# Binding a two-glutamate helix: lessons from a minibinder for a toxin-binding antitoxin domain

Two glutamates sit side by side on one helix of this target, and the second is the more unusual. It is an acid, yet the starting binder meets it with both a positive charge and greasy side chains. A binder that wants this patch has to satisfy both demands at once.

The target is an antitoxin Xre/MbcA/ParS-like toxin-binding domain-containing protein from Pseudomonadota, and the sequence used may be one domain of it. The binder is a minibinder of 85 residues. Structures and binding effects alike are computed here, not measured.

Target: MQFATVQPVLARSDLPVITDEEAAALARTTVNLFRGWELTDAEARTLLGDMAQRTWARWKTGDIGRIDRDLRARMAILMGIHKALRYLFADPARGYAWIRKPNAAFAGRSALDVMLRGEITDLIDLRAYLDAERGAW

Starting binder: MKKRKKRKKLTPEEFEEFHRIMKKRFGLTKEELKEVIEIISKNYPNLNETVNINGKIVDLMEVYFFLMAYDPKEFGKYDEEEEEE

Modelled complex:
């Protein structure tokens, strides 16, 4: 456990407060992204931090309520994952297919299996993997 | 008017919301946002670059990501109605 270590790249990036309007738009985009990834309702809820079934049902109809900090963070990471896939796969359909393929980097599991562990750190780990694949050259 | 399947223009209300978000994220005026949308339309699906609009560095993929909140039909898989079963 570390308490005194300060991350060298603290919020040096300008991470302004995400407005409620901005968060609501992110939620609607996330619903559409998950449709493109062909996630089941259960999978979608898991990626969003075990979102209640009723809340997810409302999101699918565009009825977006208040969005807490954890959920905003998850959506931001998911946007980054999507962006990395679009960079790595010129054909979007190949990126969508890739998330379900077994991968040696994930001990034979798919990227989707990694995300389905349900912790925000699982999303961060996948994004870090994809960023490394982009940045190698 | 003959529509292309599933494409739609943003309503004035949707555009106003989109512009408020893009102004906060990128500093774009309404005219600049319209220009970026045009660039996206011409370059799709190749959106993994930034453009300079009057000194503002705009990530096309991020703009497109928010645009999907208003026009989900940009994904082919959203051409079908949702089914509740």

The glutamates are the target's E21 and E22. Around them the site is mostly helical: A25, L26, T29 and M79 offer a small, largely greasy surface, while R28, K83 and R86 add positive charge.

The binder answers with two helices. From helix 1, E17 pairs with the target's R28, R20 with E21, and R25 with E22, while I21 lies against both glutamates. From helix 3, F65, F66, M68 and A69 cover the target's greasy strip. Loop residues P45 and N48 reach R86 and Y87.

Each step below tries one or two replacements on the template, meaning the best design so far.

## I21N and F66S

What happens when two greasy residues, I21 in helix 1 and F66 in helix 3, become the polar I21N and F66S? Predicted affinity decreases by a large margin, and the template stays as it is. In the template, I21 packs against the target's E21 and E22, and F66 covers E22, A25 and L26. The variant has no reliably predicted placement, so its new contacts can't be read. Losing greasy surface at both positions probably hurts, but this step can't divide the blame.

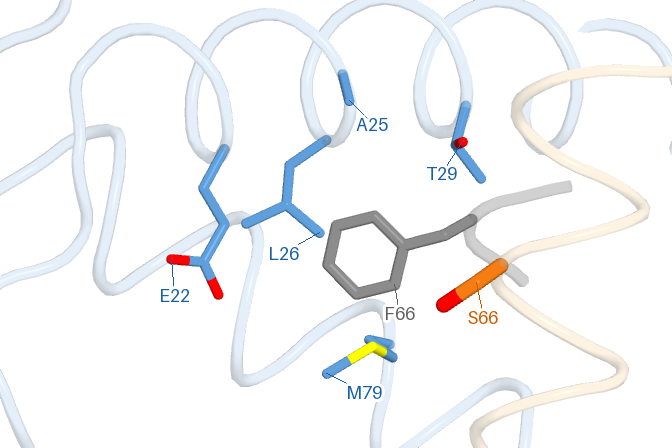
F66S modelled on the earlier design's pose, near the target's E22, A25, L26, T29 and M79, with the old side chain gray, the new one orange and the target's residues blue. Only one of the repeated predictions is pictured each time, with dashes for its possible hydrogen bonds; only those that persist from model to model count as bonds in the text.

## P45D

Can a loop proline give way to an acid, P45D, on a surface that carries positive charge? The variant is inferior by the score, so the template keeps P45. The proline's backbone hydrogen-bonds to the target's R86. D45 has only faint contact with R86 and A90. An acid near an arginine sounds attractive, but here the new charge apparently doesn't make up for the lost hydrogen bond.

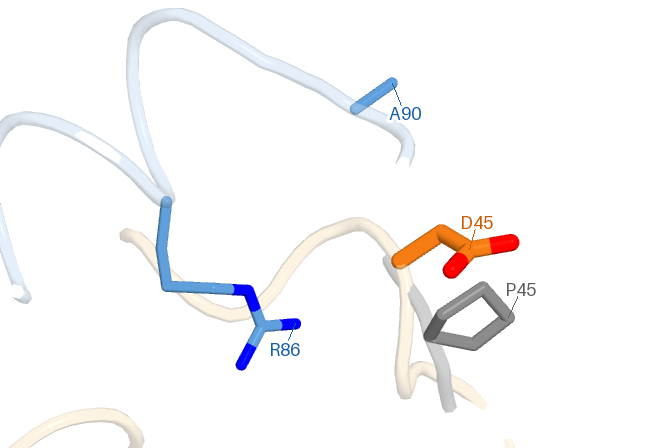
P45D in the binder's loop, beside the target's R86 and A90.

## K24R

Does it matter which positive residue sits at position 24 of helix 1, when K24R keeps the charge? This version is predicted to bind more tightly, and it becomes the new template. K24 only packs against the target's T19. R24 keeps that contact, adds packing and a salt bridge to E22, and its side chain hydrogen-bonds to the backbone of V17. Arginine's larger, flatter charged group likely lets it hold more partners at once.

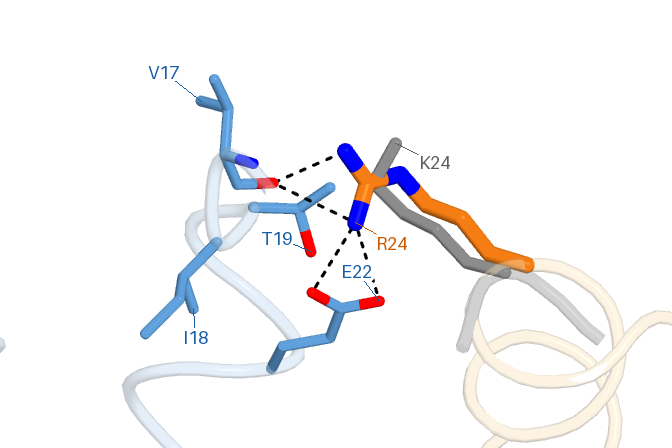
K24R on helix 1, with the target's V17, I18, T19 and E22.

## N48S and F75V

What if two loop residues are trimmed together, N48S and F75V? By the score the pair is inferior to the template, which carries forward unchanged. N48's side chain hydrogen-bonds to the backbone of the target's R86 and packs on Y87; S48 keeps only the packing. F75 has a faint touch on Y96, and V75 has no lasting contact. Meanwhile F65 swaps its packing on K83 for L26, T29 and L33. The lost hydrogen bond is a plausible cause, though the F75V replacement can't be ruled out.

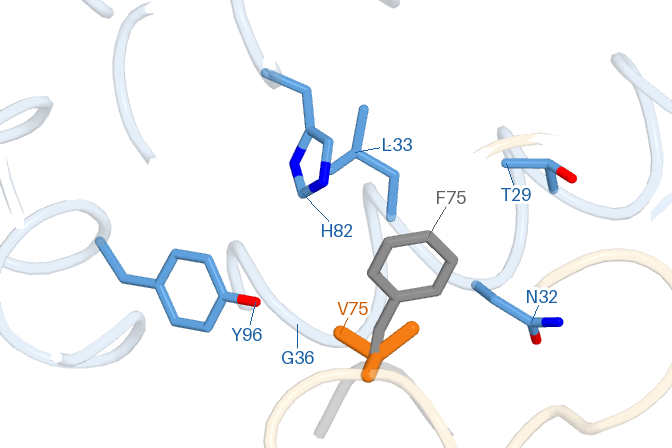
F75V in the binder's loop, with the target's T29, N32, L33, G36, H82 and Y96.

## K77V

Near the end of the chain, does a charged loop residue matter, or can K77V take its place? Predicted affinity is essentially unchanged, and K77 stays. In the present template neither K77 nor V77 holds a steady contact with the target, which fits the flat result. One thing does change elsewhere: R24 no longer hydrogen-bonds to the backbone of V17. That bond may therefore contribute little.

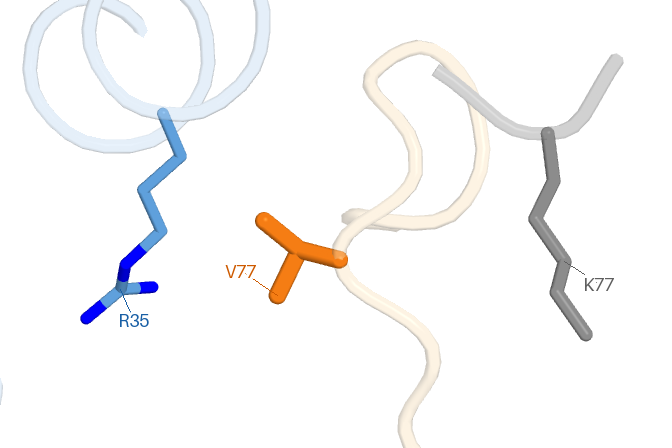
K77V, with the old binder laid onto the new pose, near the target's R35.

## R25G and Y44H

How much rests on helix 1's R25 and the loop's Y44, if they become R25G and Y44H? The double variant is predicted to bind much more weakly, and neither replacement is kept. R25 packs on the target's E22 and forms a salt bridge with it, whereas G25 has no side chain to do either. Y44's faint touch on R86 also disappears. The whole pose shifts: I21 loses E21, and P45 loses its hydrogen bond to R86 and its packing on P92. Removing the positive charge opposite E22 is the likelier cause, but the two replacements came together.

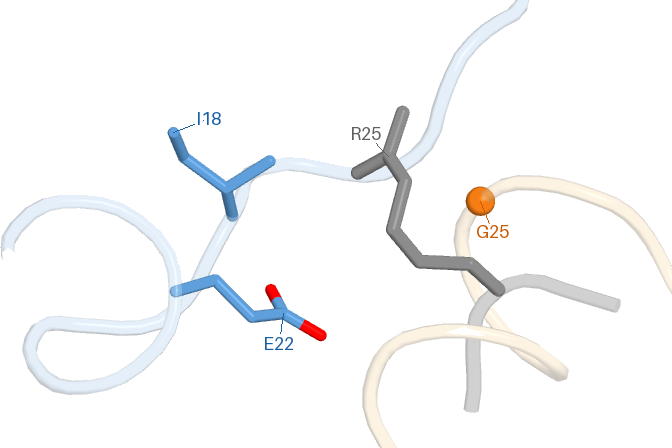
R25G on helix 1, near the target's I18 and E22.

## E83Q

Does the acidic tail care about losing one charge, as in E83Q? The score barely moves, and E83 remains in the template. Neither the glutamate nor the glutamine has a steady contact with the target. With no partner nearby, a charge lost here would be expected to matter little.

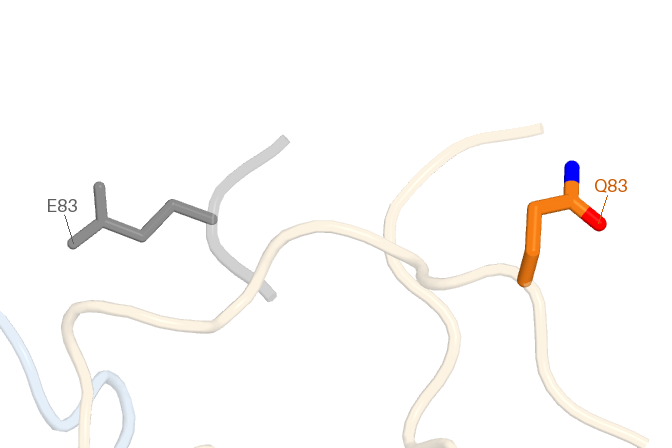
E83Q in the binder's tail, with the old binder laid onto the new pose and no target residue close enough to draw.

## D79F

Could a large aromatic in the tail, D79F, find something to hold? Predicted affinity stays about level, so the template does not change. F79, like D79, makes no steady contact with the target. The one gain is elsewhere, where F75 now packs on G36, and it brings no visible benefit. A greasy ring with no surface to cover has little to offer.

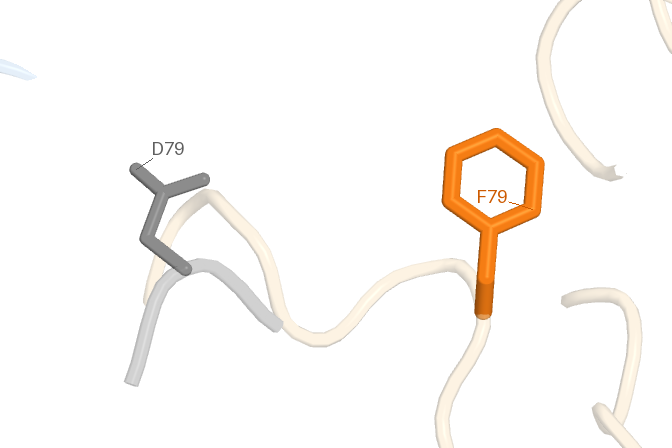
D79F in the binder's tail, with the old binder laid onto the new pose and no target residue close enough to draw.

## E17N

At the start of helix 1's contact face, can a neutral amide replace an acid, as in E17N? The variant is predicted to bind more weakly, and E17 stays. E17 has a mixed position: it sits close to the target's E21, a like charge, but also packs there and forms a salt bridge with R28. N17 escapes the repulsion yet loses the salt bridge, and its contact with E21 becomes faint. The pairing with R28 seems to be worth more than the relief.

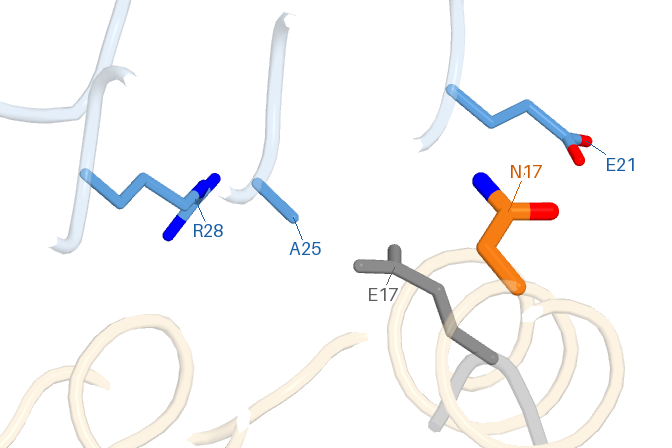
E17N on helix 1, with the target's E21, A25 and R28.

## K8R and R24K

What comes of exchanging lysine and arginine in both directions, with K8R near the start of the chain and R24K in helix 1? The result is inferior by the score, and the template holds. Position 8 has no steady target contact with either residue. R24, by contrast, gives up its salt bridge and packing with E22 and its hydrogen bond to V17's backbone, leaving K24 with a light touch on T19. The earlier K24R step tested this position alone, so both results suggest that arginine's larger head group suits it better.

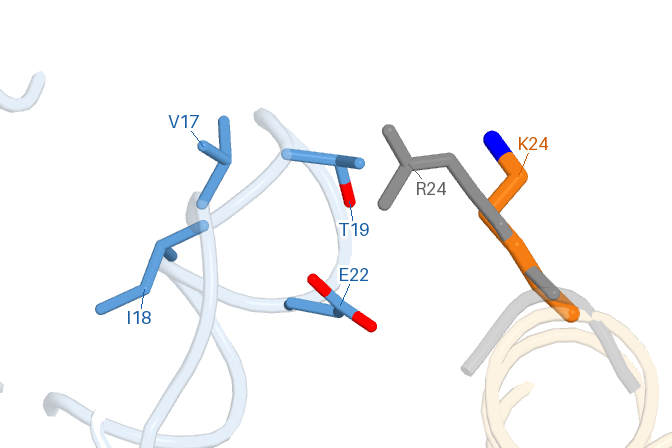
R24K on helix 1, with the target's V17, I18, T19 and E22.

## R20Y

Can an aromatic stand in for helix 1's central arginine, as in R20Y? Predicted affinity decreases sharply, and R20 is retained. The arginine's salt bridge with the target's E21 is gone, and Y20 packs on T19 instead. F65 gains packing on L26 and T29 but gives up K83, while F66 no longer packs on E22. Tyrosine has no positive charge to offer E21, which is probably the main loss.

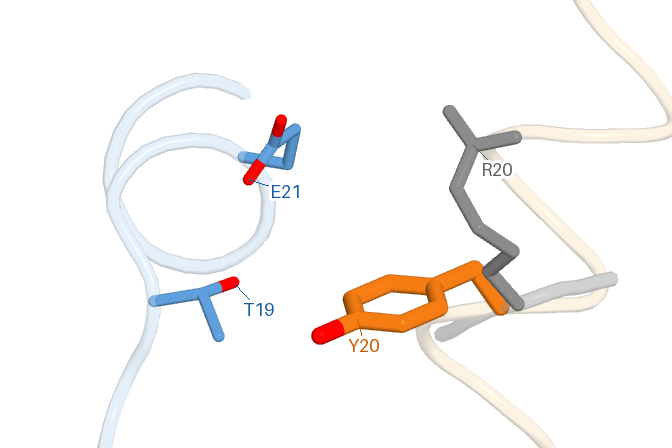
R20Y on helix 1, between the target's T19 and E21.

## E17H

If an amide is one alternative at position 17, what about a ring that can be neutral or positive, E17H? This one is also inferior by the score, and E17 stays in place. H17 has only a slight contact with the target's E21, and the salt bridge with R28 is missing, just as with N17. A69 also stops packing on R28. Both replacements lack the negative charge that R28 pairs with, which remains the simplest explanation.

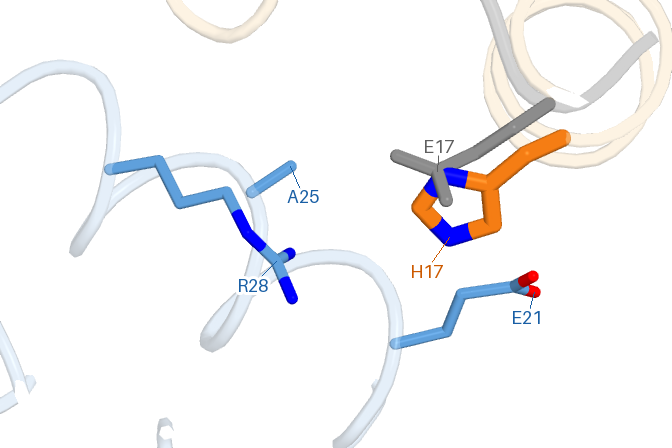
E17H on helix 1, with the target's E21, A25 and R28.

## A69V

In helix 3, is there room to grow from alanine to valine, A69V? The variant is predicted to bind far more weakly, so the alanine stays. A69 packs on the target's A25 and R28, and its backbone hydrogen-bonds to R28 and T29. V69 packs on A25, R28 and T29, but both hydrogen bonds vanish. The pose shifts too, costing E17 its packing on E21 and F66 its packing on E22. The extra bulk likely pushes the helix out of its close fit.

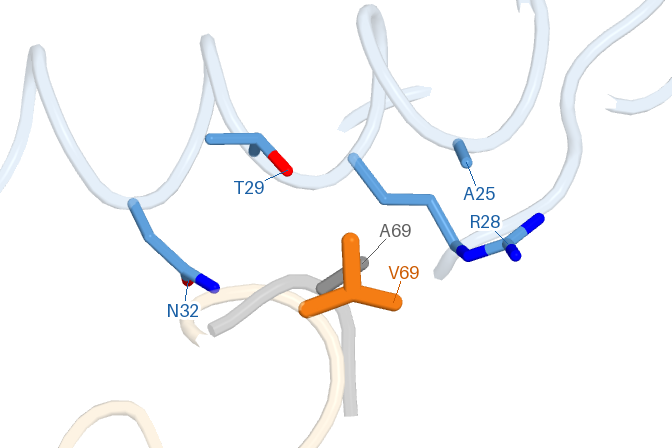
A69V on helix 3, with the target's A25, R28, T29 and N32.

## A69S and F75D

What if alanine gains only a small polar group, A69S, while the loop's F75 becomes an acid, F75D? Predicted affinity again falls by a large margin, and the template is untouched. A69 has the packing and backbone hydrogen bonds just described, while F75 only brushes Y96. The variant's placement is too uncertain to show what replaces them. Serine is slightly larger and more polar than alanine, which may not suit a tight spot, but F75D could share the blame.

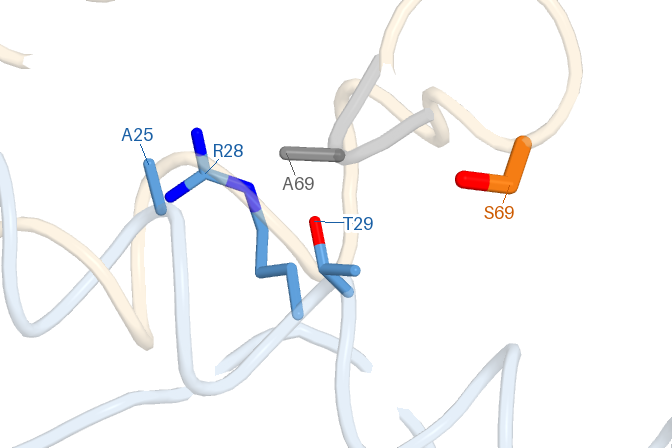
A69S modelled on the earlier design's pose, near the target's A25, R28 and T29.

## F65I and D71G

Does helix 3 need its aromatic at position 65, and the following loop its acid, or will F65I and D71G do? Together they are superior by the score, and this pair becomes the new template. The contacts don't readily explain why. I65 keeps the backbone hydrogen bond to the target's T29 and the packing on M79, but loses H82 and K83. M61 picks up packing on H82. Position 71 touches N32 only lightly before and after. Isoleucine is still greasy, so it may suit M79 well enough, but neither replacement can claim the gain.

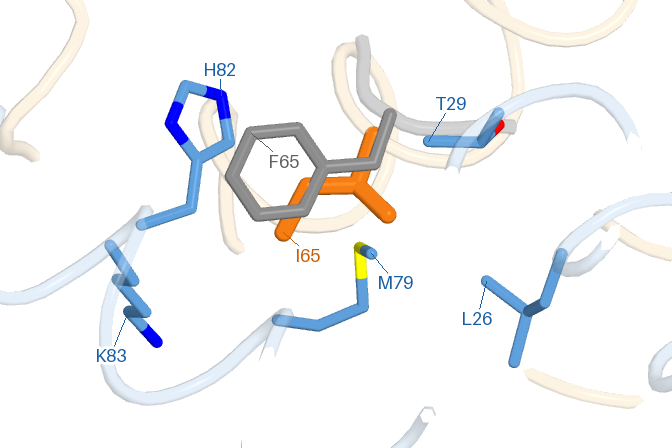
F65I on helix 3, with the target's L26, T29, M79, H82 and K83.

## R25F and Y70I

On the updated template, can grease replace charge at R25F, with Y70I changed alongside it in helix 3? The pair is predicted to bind much more weakly, and both original residues remain. R25 packs on the target's E22 and forms a salt bridge with it; Y70 makes only slight contact with R28. No dependable pose is available for the variant. Phenylalanine can't offer E22 a positive charge, and neither could glycine in the earlier step, though both tests included a second replacement.

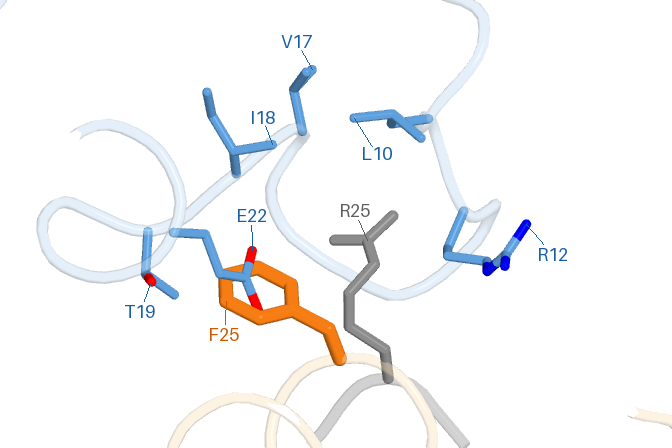
R25F modelled on the earlier design's pose, near the target's L10, R12, V17, I18, T19 and E22.

## R24E and E62D

What happens if position 24 reverses its charge, R24E, while helix 3's E62 is shortened to E62D? By the score this is far inferior, and the template is kept. R24 packs on the target's T19 and E22 and pairs with E22, while E62 forms a salt bridge with R12. The variant's contacts can't be read with confidence. A glutamate facing E22 would be expected to repel it, but the shorter acid at position 62 may also cost something.

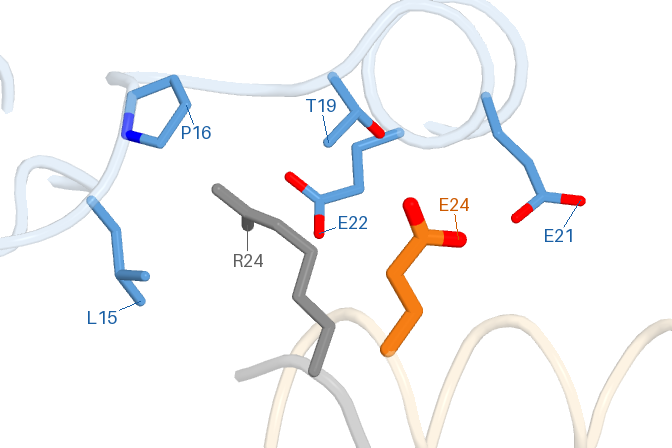
R24E modelled on the earlier design's pose, near the target's L15, P16, T19, E21 and E22.

## R20Q and A69L

Can a neutral amide serve at R20Q while helix 3 takes on a larger greasy residue, A69L? Predicted affinity drops heavily, and neither replacement carries forward. R20 holds a salt bridge with the target's E21; A69 packs on A25 and R28 and hydrogen-bonds through its backbone to R28 and T29. The model offers no trustworthy pose for what follows. Lost charge and added bulk are both plausible causes, and the step doesn't separate them.

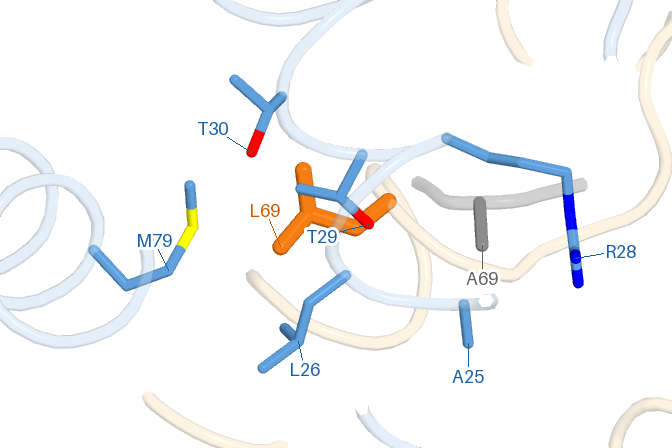
A69L modelled on the earlier design's pose, near the target's A25, L26, R28, T29, T30 and M79.

## R20V and F66V

Would a pair of valines, R20V in helix 1 and F66V in helix 3, do the work of an arginine and a phenylalanine? The double variant is predicted to bind far more weakly, so the template survives. V20 has only weak contact with the target's E21 and no salt bridge. F66's packing on E22, A25 and L26 shrinks to a light touch on A25 and T29. E62 gains a salt bridge with K83, which evidently doesn't compensate. Valine lacks R20's charge and F66's size, and either shortfall could matter.

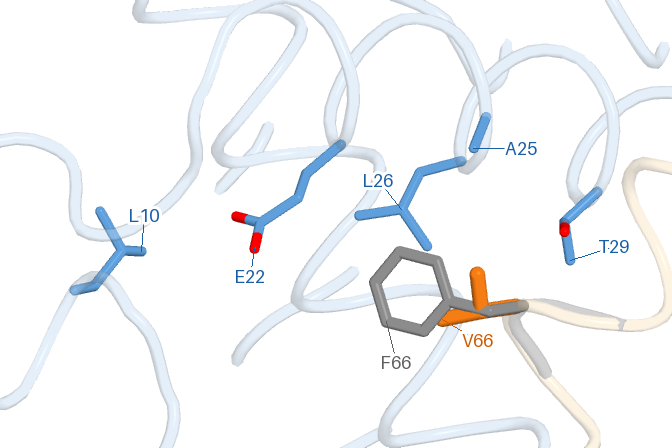
F66V on helix 3, with the target's L10, E22, A25, L26 and T29.

## The design that remains

The overall best is the starting binder with K24R, F65I and D71G. It is predicted to bind far more tightly than the start, and its modelled interface is confident.

Final binder: MKKRKKRKKLTPEEFEEFHRIMKRRFGLTKEELKEVIEIISKNYPNLNETVNINGKIVDLMEVYIFLMAYGPKEFGKYDEEEEEE

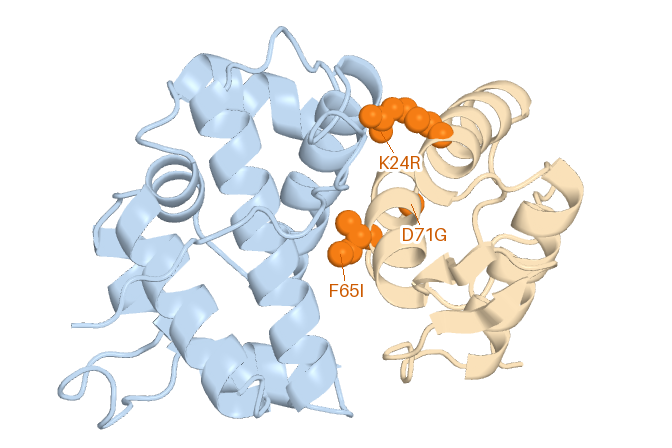
The whole final complex, with the target pale blue, the binder pale orange and the side chains that differ from the start shown as orange spheres.

## What this target wants from a binder

The predictions favor a row of charges on helix 1 matched to the target's own. Position 20 wants a positive residue for E21: tyrosine, tested alone, does much worse, and glutamine and valine do no better in paired steps. Position 24 favors arginine over lysine for reaching E22 and T19, and a glutamate there looks risky. Position 25 also appears to need its arginine for E22, though both of its tests were paired. Position 17 favors an acid for R28, even with E21 close by.

On helix 3, position 69 is best left as alanine. Valine alone is costly, and the serine and leucine pairs point the same way. Position 66 seems to want a large greasy side chain over E22, A25 and L26, and I21 on helix 1 may also need to stay greasy, but neither was tested alone. Position 65 tolerates isoleucine in place of phenylalanine, at least alongside D71G.

In the loops, the predictions favor keeping P45, whose backbone bonds to R86, and probably N48, which reaches the same residue's backbone. The tail positions 77, 79 and 83 have little influence in the changes tried, so effort is better spent on the two helices. Above all, avoid removing the positive charges that face E21 and E22, and avoid adding bulk where helix 3 sits close to A25 and R28.